# Designing a Minibinder Around a Lone Aspartate

An aspartate stands out at this site because most of its neighbours are nonpolar: valines, prolines, phenylalanines, a leucine and a methionine. A binder has to cover that greasy surface and also answer one negative charge. The target is a 4Fe-4S ferredoxin-type domain-containing protein from *Desulfosarcina ovata*. Domains of this family typically hold iron-sulfur clusters and carry electrons.

Every structure and every outcome below is computed; nothing has been measured at the bench.

Target sequence: MIDMAKYGMVINLALCMRCSACMVACKTEHQIPTGKHAGHEYYRISVLEYEEGKYPAVKRVFAPVLCMQCEVAPCIDVCPIPDAIYRREDGIVAVNKEKCNGCKLCMQVCPYGALYLDEERRVVDKCDFCADRFDQGLEPACVTTCMSRAMVFGDLDDPDSEVSRLVERNGVKPDRPLFPSYFSQVFKPSVYYTEAPK

Starting binder, a 77-residue minibinder: GEEDFFSFKSEEDAAVIRIMLAMRKAVKNGPKDERKLRRILELLQRILEFGKDLSPYERRLIEEFAELVREKLRELQ

Folding the sequences together gives this model.
């Protein structure tokens, strides 16, 4: 049996400048409305700011956060509508907005908080690694716009890809900064984080 | 011996509990699909296998929920 292709991303937190270019590019690419709607901003990718360490040795960390494209994806399993959230042959988890009814169960079980409800369309939305760009041989919009080149996207099953070489390096963690360290073993995310300087 | 009936005190512990409660609500109110229930059961088993930081209380909560899923699977057969 032939394994499905597995695409992923490495995000170097030491390079992130909190410029939000990734958020803007994502909203432009996917026609995501700006501003707050019912008290919430819509985004597939956002820049999370959090503190690390203990007083008085506390650091501010900035992390782009998006759907982790989990191999073990509870969002698919809890969806009550067949094929409304589905896995493509390339391994990408996507939402069929023609079928989604907006029930929000997938949002409630996502360990990474990576989905939002589009109140106007009454459907959920999430990052899909820019699947339409991917089908045209292009990189995700957030990757191409990042001035510091903090984000690397590619084929994790290709050992010669840059993303695969980065994942093999020490200190690369699948789901830092959000969650218990064992979550990566449970959900098997395809987005990895590193803090390694150049 | 008497069990340690608490140790729920970190953000990581809170995240596991929030996810378990959301999954329980989905199982209670959602589809009776055998395939999806089996995958949910597998996910709970992975949490138990890899969740070395889980408190005894959290482990029992997850085990109880896994048993609920098993019961629902038996009802579909």
């Amino acid at each position: 049996m032939i394994d499905m292709a597995k695409y992923g991303m490495v995000i170097n937190l030491a390079l992130c400048m909190r410029c939000s270019a990734c958020m803007v590019a994502c909203k432009t690419e996917h026609q995501i409305p700006t501003g707050k709607h019912a008290g919430h901003e819509y985004y597939r990718i956002s820049v999370l700011e959090y503190e690390e360490g203990k007083y008085p040795a506390v650091k501010r960390v900035f992390a782009p956060v998006l759907c982790m494209q989990c191999e073990v994806a509870p969002c698919i399993d809890v969806c009550p509508i067949p094929d409304a959230i589905y896995r493509r042959e390339d391994g990408i988890v996507a939402v069929n907005k023609e079928k989604c009814n907006g029930c929000k169960l997938c949002m409630q079980v996502c360990p990474y908080g990576a989905l939002y409800l589009d109140e106007e369309r009454r459907v959920v939305d999430k990052c899909d690694f820019c699947a339409d760009r991917f089908d045209q041989g292009l990189e995700p919009a957030c990757v191409t716009t990042c001035m510091s080149r903090a984000m690397v996207f590619g084929d994790l099953d290709d050992p010669d890809s840059e993303v695969s070489r980065l994942v093999e390096r020490n200190g690369v963690k699948p789901d830092r900064p959000l969650f218990p360290s064992y979550f990566s073993q449970v959900f098997k995310p395809s987005v990895y984080y590193t803090e390694a300087p150049k | 011996g008497e069990e340690d009936f608490f140790s729920f005190k970190s953000e990581e512990d809170a995240a596991v509990i929030r996810i378990m409660l959301a999954m329980r609500k989905a199982v209670k109110n959602g589809p009776k699909d055998e395939r999806k229930l089996r995958r949910i059961l597998e996910l709970l088993q992975r949490i138990l296998e890899f969740g070395k930081d889980l408190s005894p209380y959290e482990r029992r909560l997850i085990e109880e929920f896994a048993e609920l899923v098993r019961e629902k699977l038996r009802e579909l057969q």

The aspartate is Asp77 of the target. The binder meets the site with its first two helices, while its third helix makes no steady contact. Each mutant below is compared with the working design, the best version so far.

## I19V + F50K

Ile19, on the binder's first helix, rests on the target's Pro111. Phe50, on the second helix, covers Gln185 and Val186. The first edit trims a side chain, and the second swaps an aromatic ring for a positive charge.

The mutant ranks far worse, and the working design stays as it was. The model gives no trustworthy placement, so the new contacts cannot be read. A charged lysine probably suits the space beside Val186 poorly, but the pair does not show which edit does the harm.

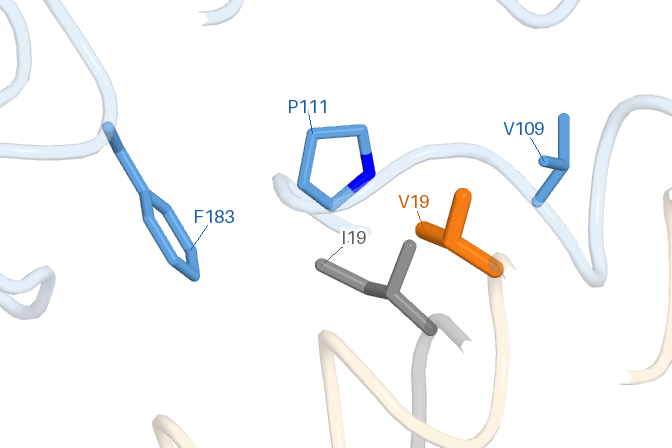
Close-up of I19V, with the old side chain in gray, the new one in orange and the target's Val109, Pro111 and Phe183 in blue. Dashes in these pictures mark polar contacts in a single prediction; the discussion ignores those that don't recur across predictions.

## L61E

Leu61 lies on the third helix and has no steady contact with the target. The edit replaces a nonpolar side chain with a negatively charged one.

The modelled interface improves, and L61E joins the working design. Glu61 does not reach the target either, though the binder's pose shifts. The contacts do not explain the gain.

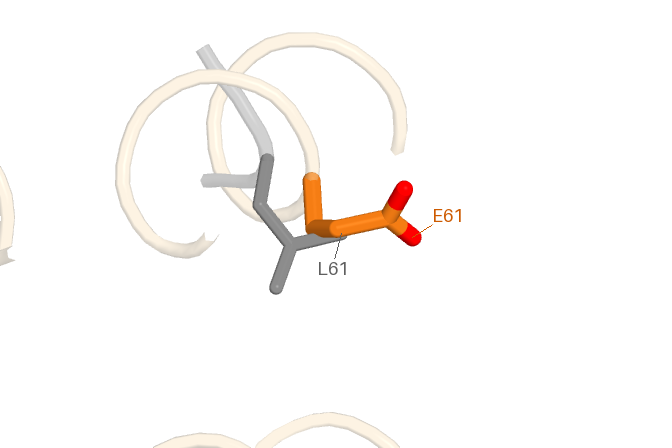
Close-up of L61E, where no target residue is close enough to be drawn.

## E3G + A26D

Glu3, in the binder's leading loop, has no steady contact. Ala26, on the first helix, sits against the target's Val78. One edit removes a side chain, and the other puts a negative charge beside that valine.

The pair is predicted to be strongly deleterious and is dropped. Again the model offers no reliable pose. Aspartate is probably a poor partner for nonpolar Val78, although E3G may contribute.

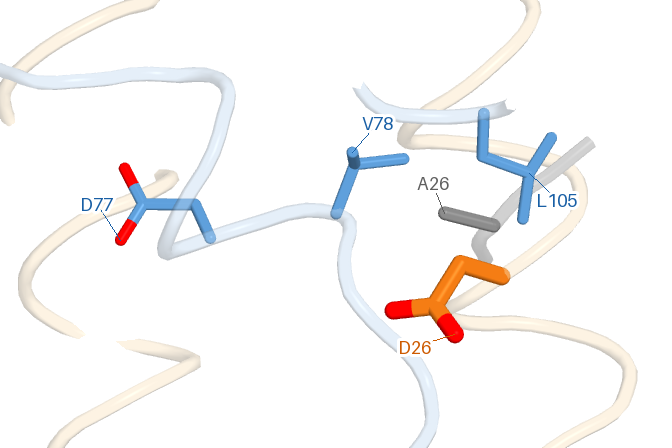
Close-up of A26D, with the target's Asp77, Val78 and Leu105.

## F50V

Here Phe50 is edited alone. In the working design its ring lies over the target's Gln185 and Val186; valine is nonpolar too, but smaller and not aromatic.

The mutant ranks worse, so Phe50 stays. Val50 keeps Gln185 but loses Val186. Ile19 gains contact with Phe183 as the pose shifts, yet this does not make up the difference. The likely reason is that valine is too small to cover what phenylalanine covers.

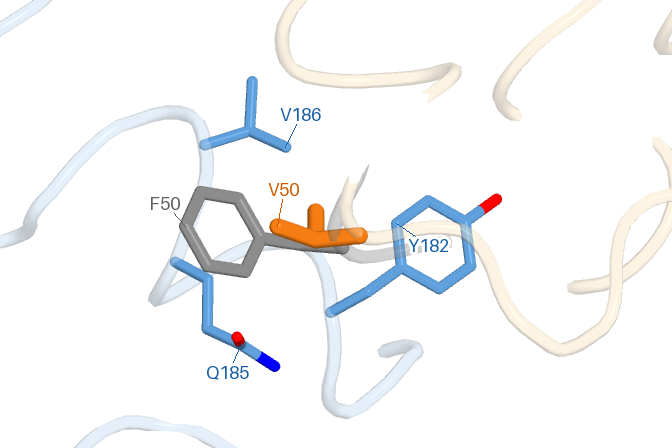
Close-up of F50V, with the target's Tyr182, Gln185 and Val186.

## A26I

Ala26 touches Val78 of the target. Isoleucine keeps the position nonpolar but adds bulk.

This edit is predicted to impair binding severely, and alanine is retained. Ile26 reaches both Val78 and Leu105, and Met23 gains Pro74. In exchange, Lys25 loses Leu105 and Leu43 loses Pro74. The extra bulk probably pushes the helix out of a placement that suited its neighbours.

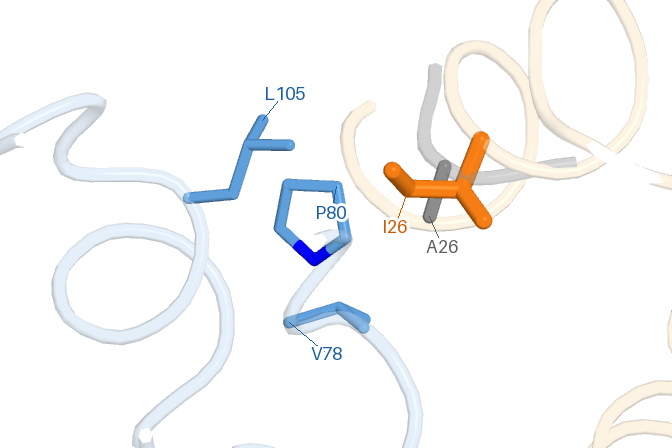
Close-up of A26I, with the target's Val78, Pro80 and Leu105.

## I40A

Ile40, on the second helix, only grazes the target's Asp77. Alanine shortens it while keeping it nonpolar.

The modelled interface deteriorates sharply, and the edit is not kept. Ala40 has no steady contact, and the pose shifts. Losing so light a touch does not explain so large a drop.

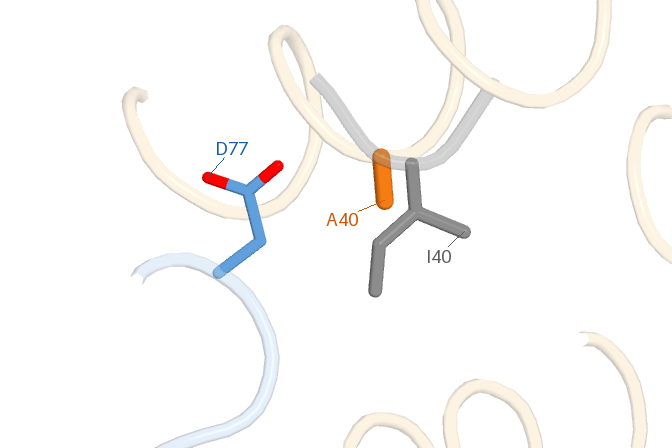
Close-up of I40A, with the target's Asp77.

## F5M + L54P

Phe5, in the leading loop, has no steady target contact. Leu54, in the loop after the second helix, makes slight contact with Tyr182. The edits exchange an aromatic for a flexible nonpolar side chain and introduce a proline.

The mutant ranks far worse and goes no further. Neither new residue holds the target, and Phe50 loses Val186 as the pose moves. Rigid proline may disturb the loop, but the edits are not separated.

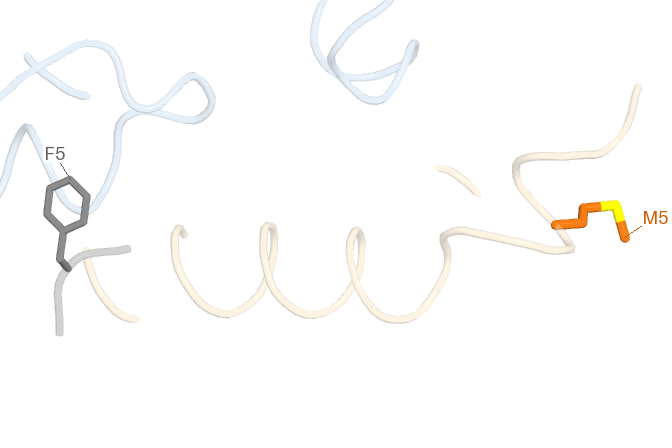
Close-up of F5M, with the old binder laid onto the new pose and no target residue close enough to be drawn.

## R46A + F50Y

Arg46, on the second helix, lies against the target's Val186, and its side chain hydrogen-bonds to the backbone of Gln185 and Val186. It also brings a positive charge close to Lys188. Phe50 covers Gln185 and Val186. The edits remove the charge and add a hydroxyl to the ring.

The pair is predicted to be beneficial, and both edits are carried forward. Ala46 still meets Val186, Tyr50 keeps both of its neighbours, and Arg18 gains contact with Gln108. Relief from the like charge of Lys188 may outweigh the lost hydrogen bonds, but neither edit can claim the gain alone.

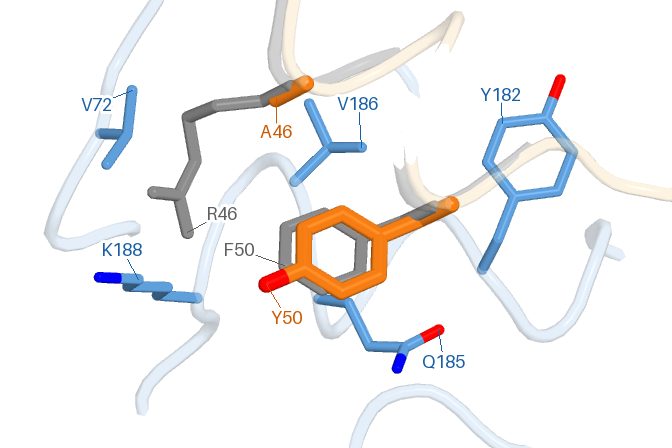
Close-up of F50Y and R46A, with the target's Val72, Tyr182, Gln185, Val186 and Lys188.

## R18E + R39G

Arg18, on the first helix, lies along Gln108, and its side chain hydrogen-bonds to the backbone of Gln108 and Cys110. Arg39, on the second helix, forms a salt bridge with Asp77. The edits reverse one charge and delete the other side chain.

Binding is predicted to be strongly impaired, and both arginines stay. Glu18 has no steady contact, and Gly39 scarcely meets Asp77. Val16, Met23 and Lys36 pick up contacts with Tyr182, Val109 and Asp77, while Ala22 loses Val109 and Lys25 loses Leu105. Asp77 is probably left without its opposite charge, though the share due to each edit is unknown.

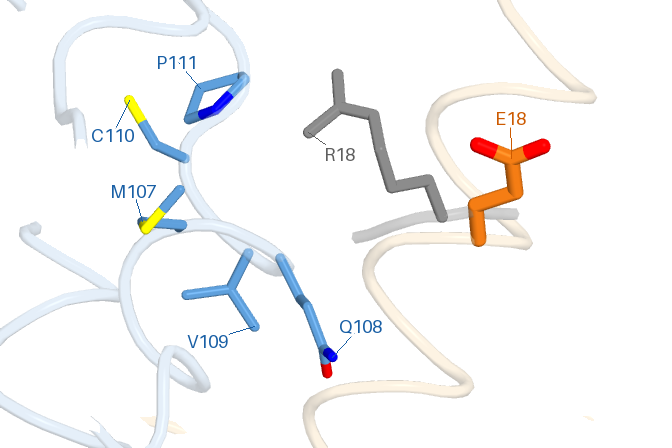
Close-up of R18E, with the target's Met107, Gln108, Val109, Cys110 and Pro111.

## L21E + L43I

Leu21, on the first helix, has no steady contact. Leu43, on the second, nestles among the target's Val72, Pro74 and Phe187. One edit adds a negative charge; the other only changes where the side chain branches.

The mutant ranks better, and both edits enter the working design. Glu21 lightly touches Gln108, and Ile43 keeps all of leucine's partners, while Tyr50 loses Val186. These contacts do not account for the gain, nor do they divide it between the edits.

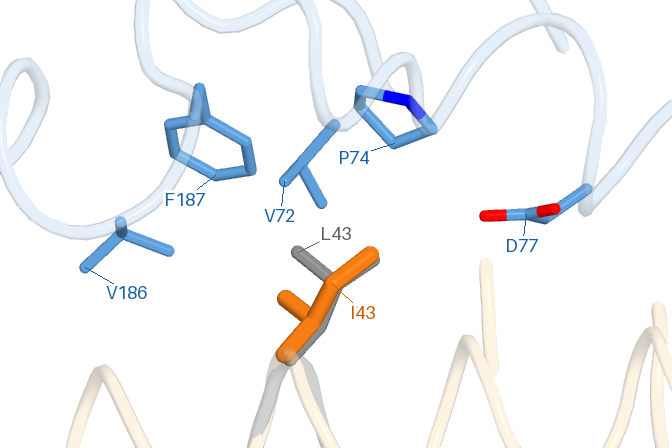
Close-up of L43I, with the target's Val72, Pro74, Asp77, Val186 and Phe187.

## D4I + I19G

Asp4, in the leading loop, has no steady contact. Ile19 now sits among the target's Val109, Pro111, Phe183 and Phe187. The edits make the loop more nonpolar and strip position 19 of its side chain.

The modelled interface is much worse, and the working design is unchanged. Ile4 finds no partner, and Gly19 merely brushes Gln108 and Val109. Met23 gains Val109, but Ala15 loses Phe183 and Arg18 loses its side-chain hydrogen bonds to the backbone of Gln108 and Cys110. Glycine probably leaves the nonpolar surface uncovered, with D4I an untested contributor.

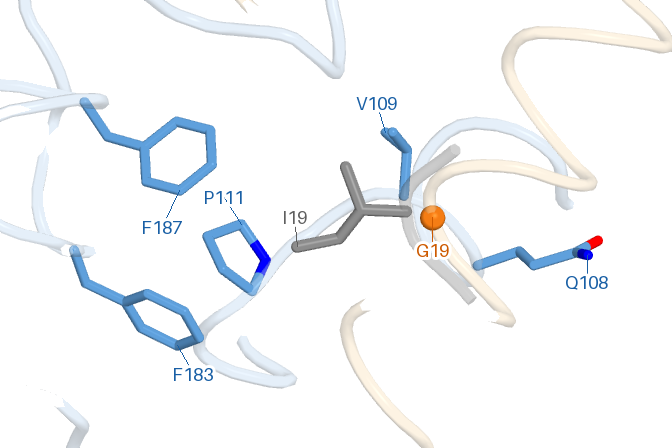
Close-up of I19G, with the target's Gln108, Val109, Pro111, Phe183 and Phe187.

## E63R + E75A

Glu63 and Glu75 both lie on the third helix, without steady target contact. One edit reverses a charge, and the other removes one.

The pair is predicted to be essentially neutral, and neither edit is adopted. Arg63 and Ala75 also stay clear of the target, which fits the lack of effect.

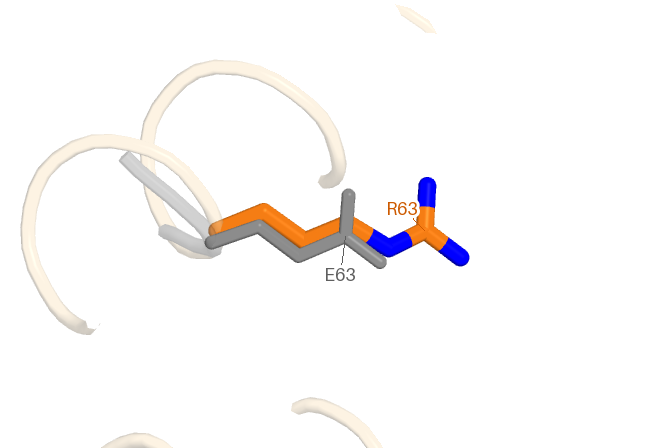
Close-up of E63R, where no target residue is close enough to be drawn.

## I19F + R39K

Ile19 still fills the space among Val109, Pro111, Phe183 and Phe187, and Arg39 still pairs with Asp77. The edits enlarge the first side chain and replace one positive charge with another.

This mutant ranks far worse, leaving Ile19 and Arg39 in place. Phe19 touches Pro74, Val109 and Phe187 but gives up Pro111 and Phe183. Lys39 rests against Asp77 without the salt bridge. Met23 gains Val109, while Ala15 loses Phe183 and Arg18 loses hydrogen bonds with Gln108. Phenylalanine is probably too large for isoleucine's space, though R39K may share the blame.

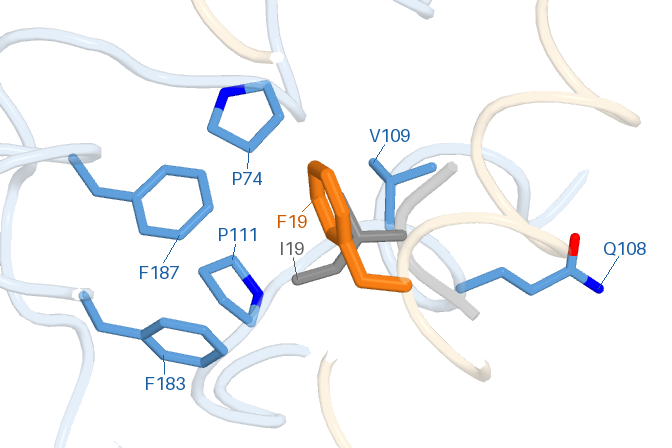
Close-up of I19F, with the target's Pro74, Gln108, Val109, Pro111, Phe183 and Phe187.

## A22Q

Ala22, on the first helix, lies against the target's Gln108 and Val109. Glutamine is longer and polar.

The edit is predicted to be strongly deleterious, so alanine remains. Gln22 meets the same residues and Met23 gains Val109, but Arg18 loses its backbone hydrogen bond to Gln108 and its packing there, and Lys25 loses its hydrogen bond to Gln108. The larger side chain probably crowds a close approach.

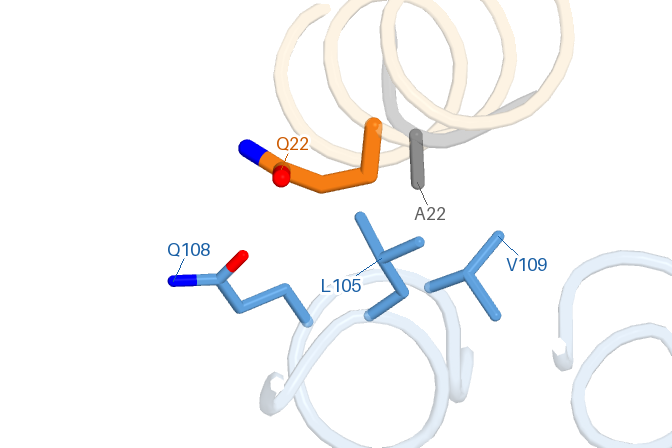
Close-up of A22Q, with the target's Leu105, Gln108 and Val109.

## E3R + F8M

Both residues sit in the leading loop, where Glu3 lightly touches the target's His40 and Phe8 lightly touches Leu178. The edits reverse a charge and replace an aromatic ring.

The mutant ranks about level, and the working design stands. Both faint contacts vanish as the pose shifts, so they probably contribute little.

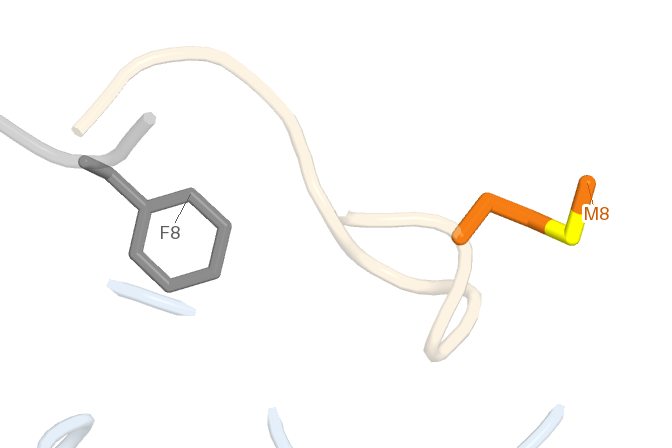
Close-up of F8M, with the old binder laid onto the new pose and no target residue close enough to be drawn.

## E2L + E3S

Glu2 has no steady contact, and Glu3 has only its light touch on His40. The edits remove both negative charges.

No meaningful change is predicted, and the edits are not taken up. Neither Leu2 nor Ser3 holds the target, again suggesting that this end of the binder matters little to the interface.

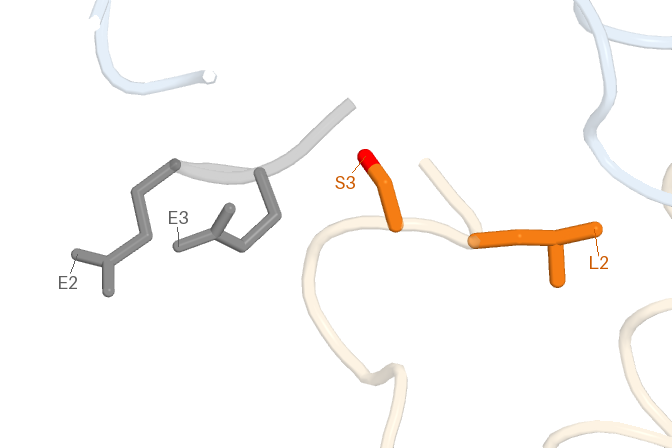
Close-up of E2L and E3S, with the old binder laid onto the new pose and no target residue close enough to be drawn.

## The overall best

The best design is the one carrying L21E, L43I, R46A, F50Y and L61E. It is predicted to be far better than the start.

Final binder: GEEDFFSFKSEEDAAVIRIMEAMRKAVKNGPKDERKLRRILEILQAILEYGKDLSPYERREIEEFAELVREKLRELQ

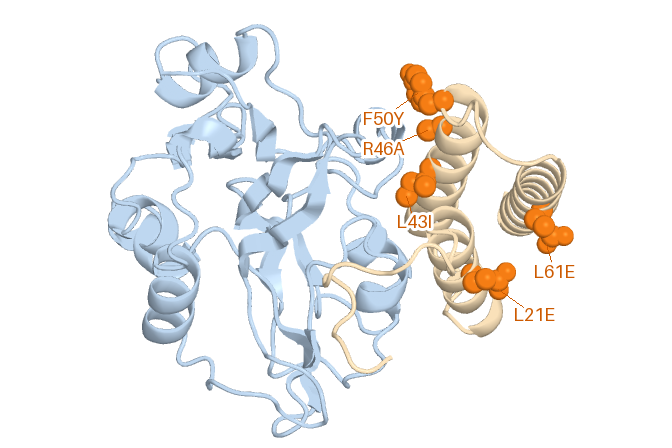
The whole final complex, with the target in pale blue, the binder in pale orange and the side chains that differ from the start as orange spheres.

## What this target wants from a binder

The predictions favor a first helix that comes in close. Positions 22 and 26 want small, nonpolar alanine: A22Q and A26I each fail alone, and A26D fails alongside E3G. Position 19 appears to want isoleucine among Val109, Pro111, Phe183 and Phe187. Valine, glycine and phenylalanine all rank far worse there, but each arrives with another edit.

Asp77 calls for positive charge. Arg39 supplies it, and Arg18 holds the backbone of Gln108 and Cys110. Losing both is costly, though neither is tested alone, and whether lysine could replace Arg39 remains open.

On the second helix, position 43 suits leucine or isoleucine against Val72, Pro74 and Phe187. Position 50 favors an aromatic ring over valine; tyrosine's success comes together with R46A. At position 46, alanine avoids placing a positive charge near Lys188, but its own effect is not isolated. Ile40 is worth keeping despite its faint contact.

Away from the interface, L61E helps for reasons the contacts do not reveal, while the paired edits at positions 63 and 75, 3 and 8, and 2 and 3 change little. What the predictions advise against is bulk at 22 or 26, and, less certainly, negative charge at 18 or 26 and proline at 54.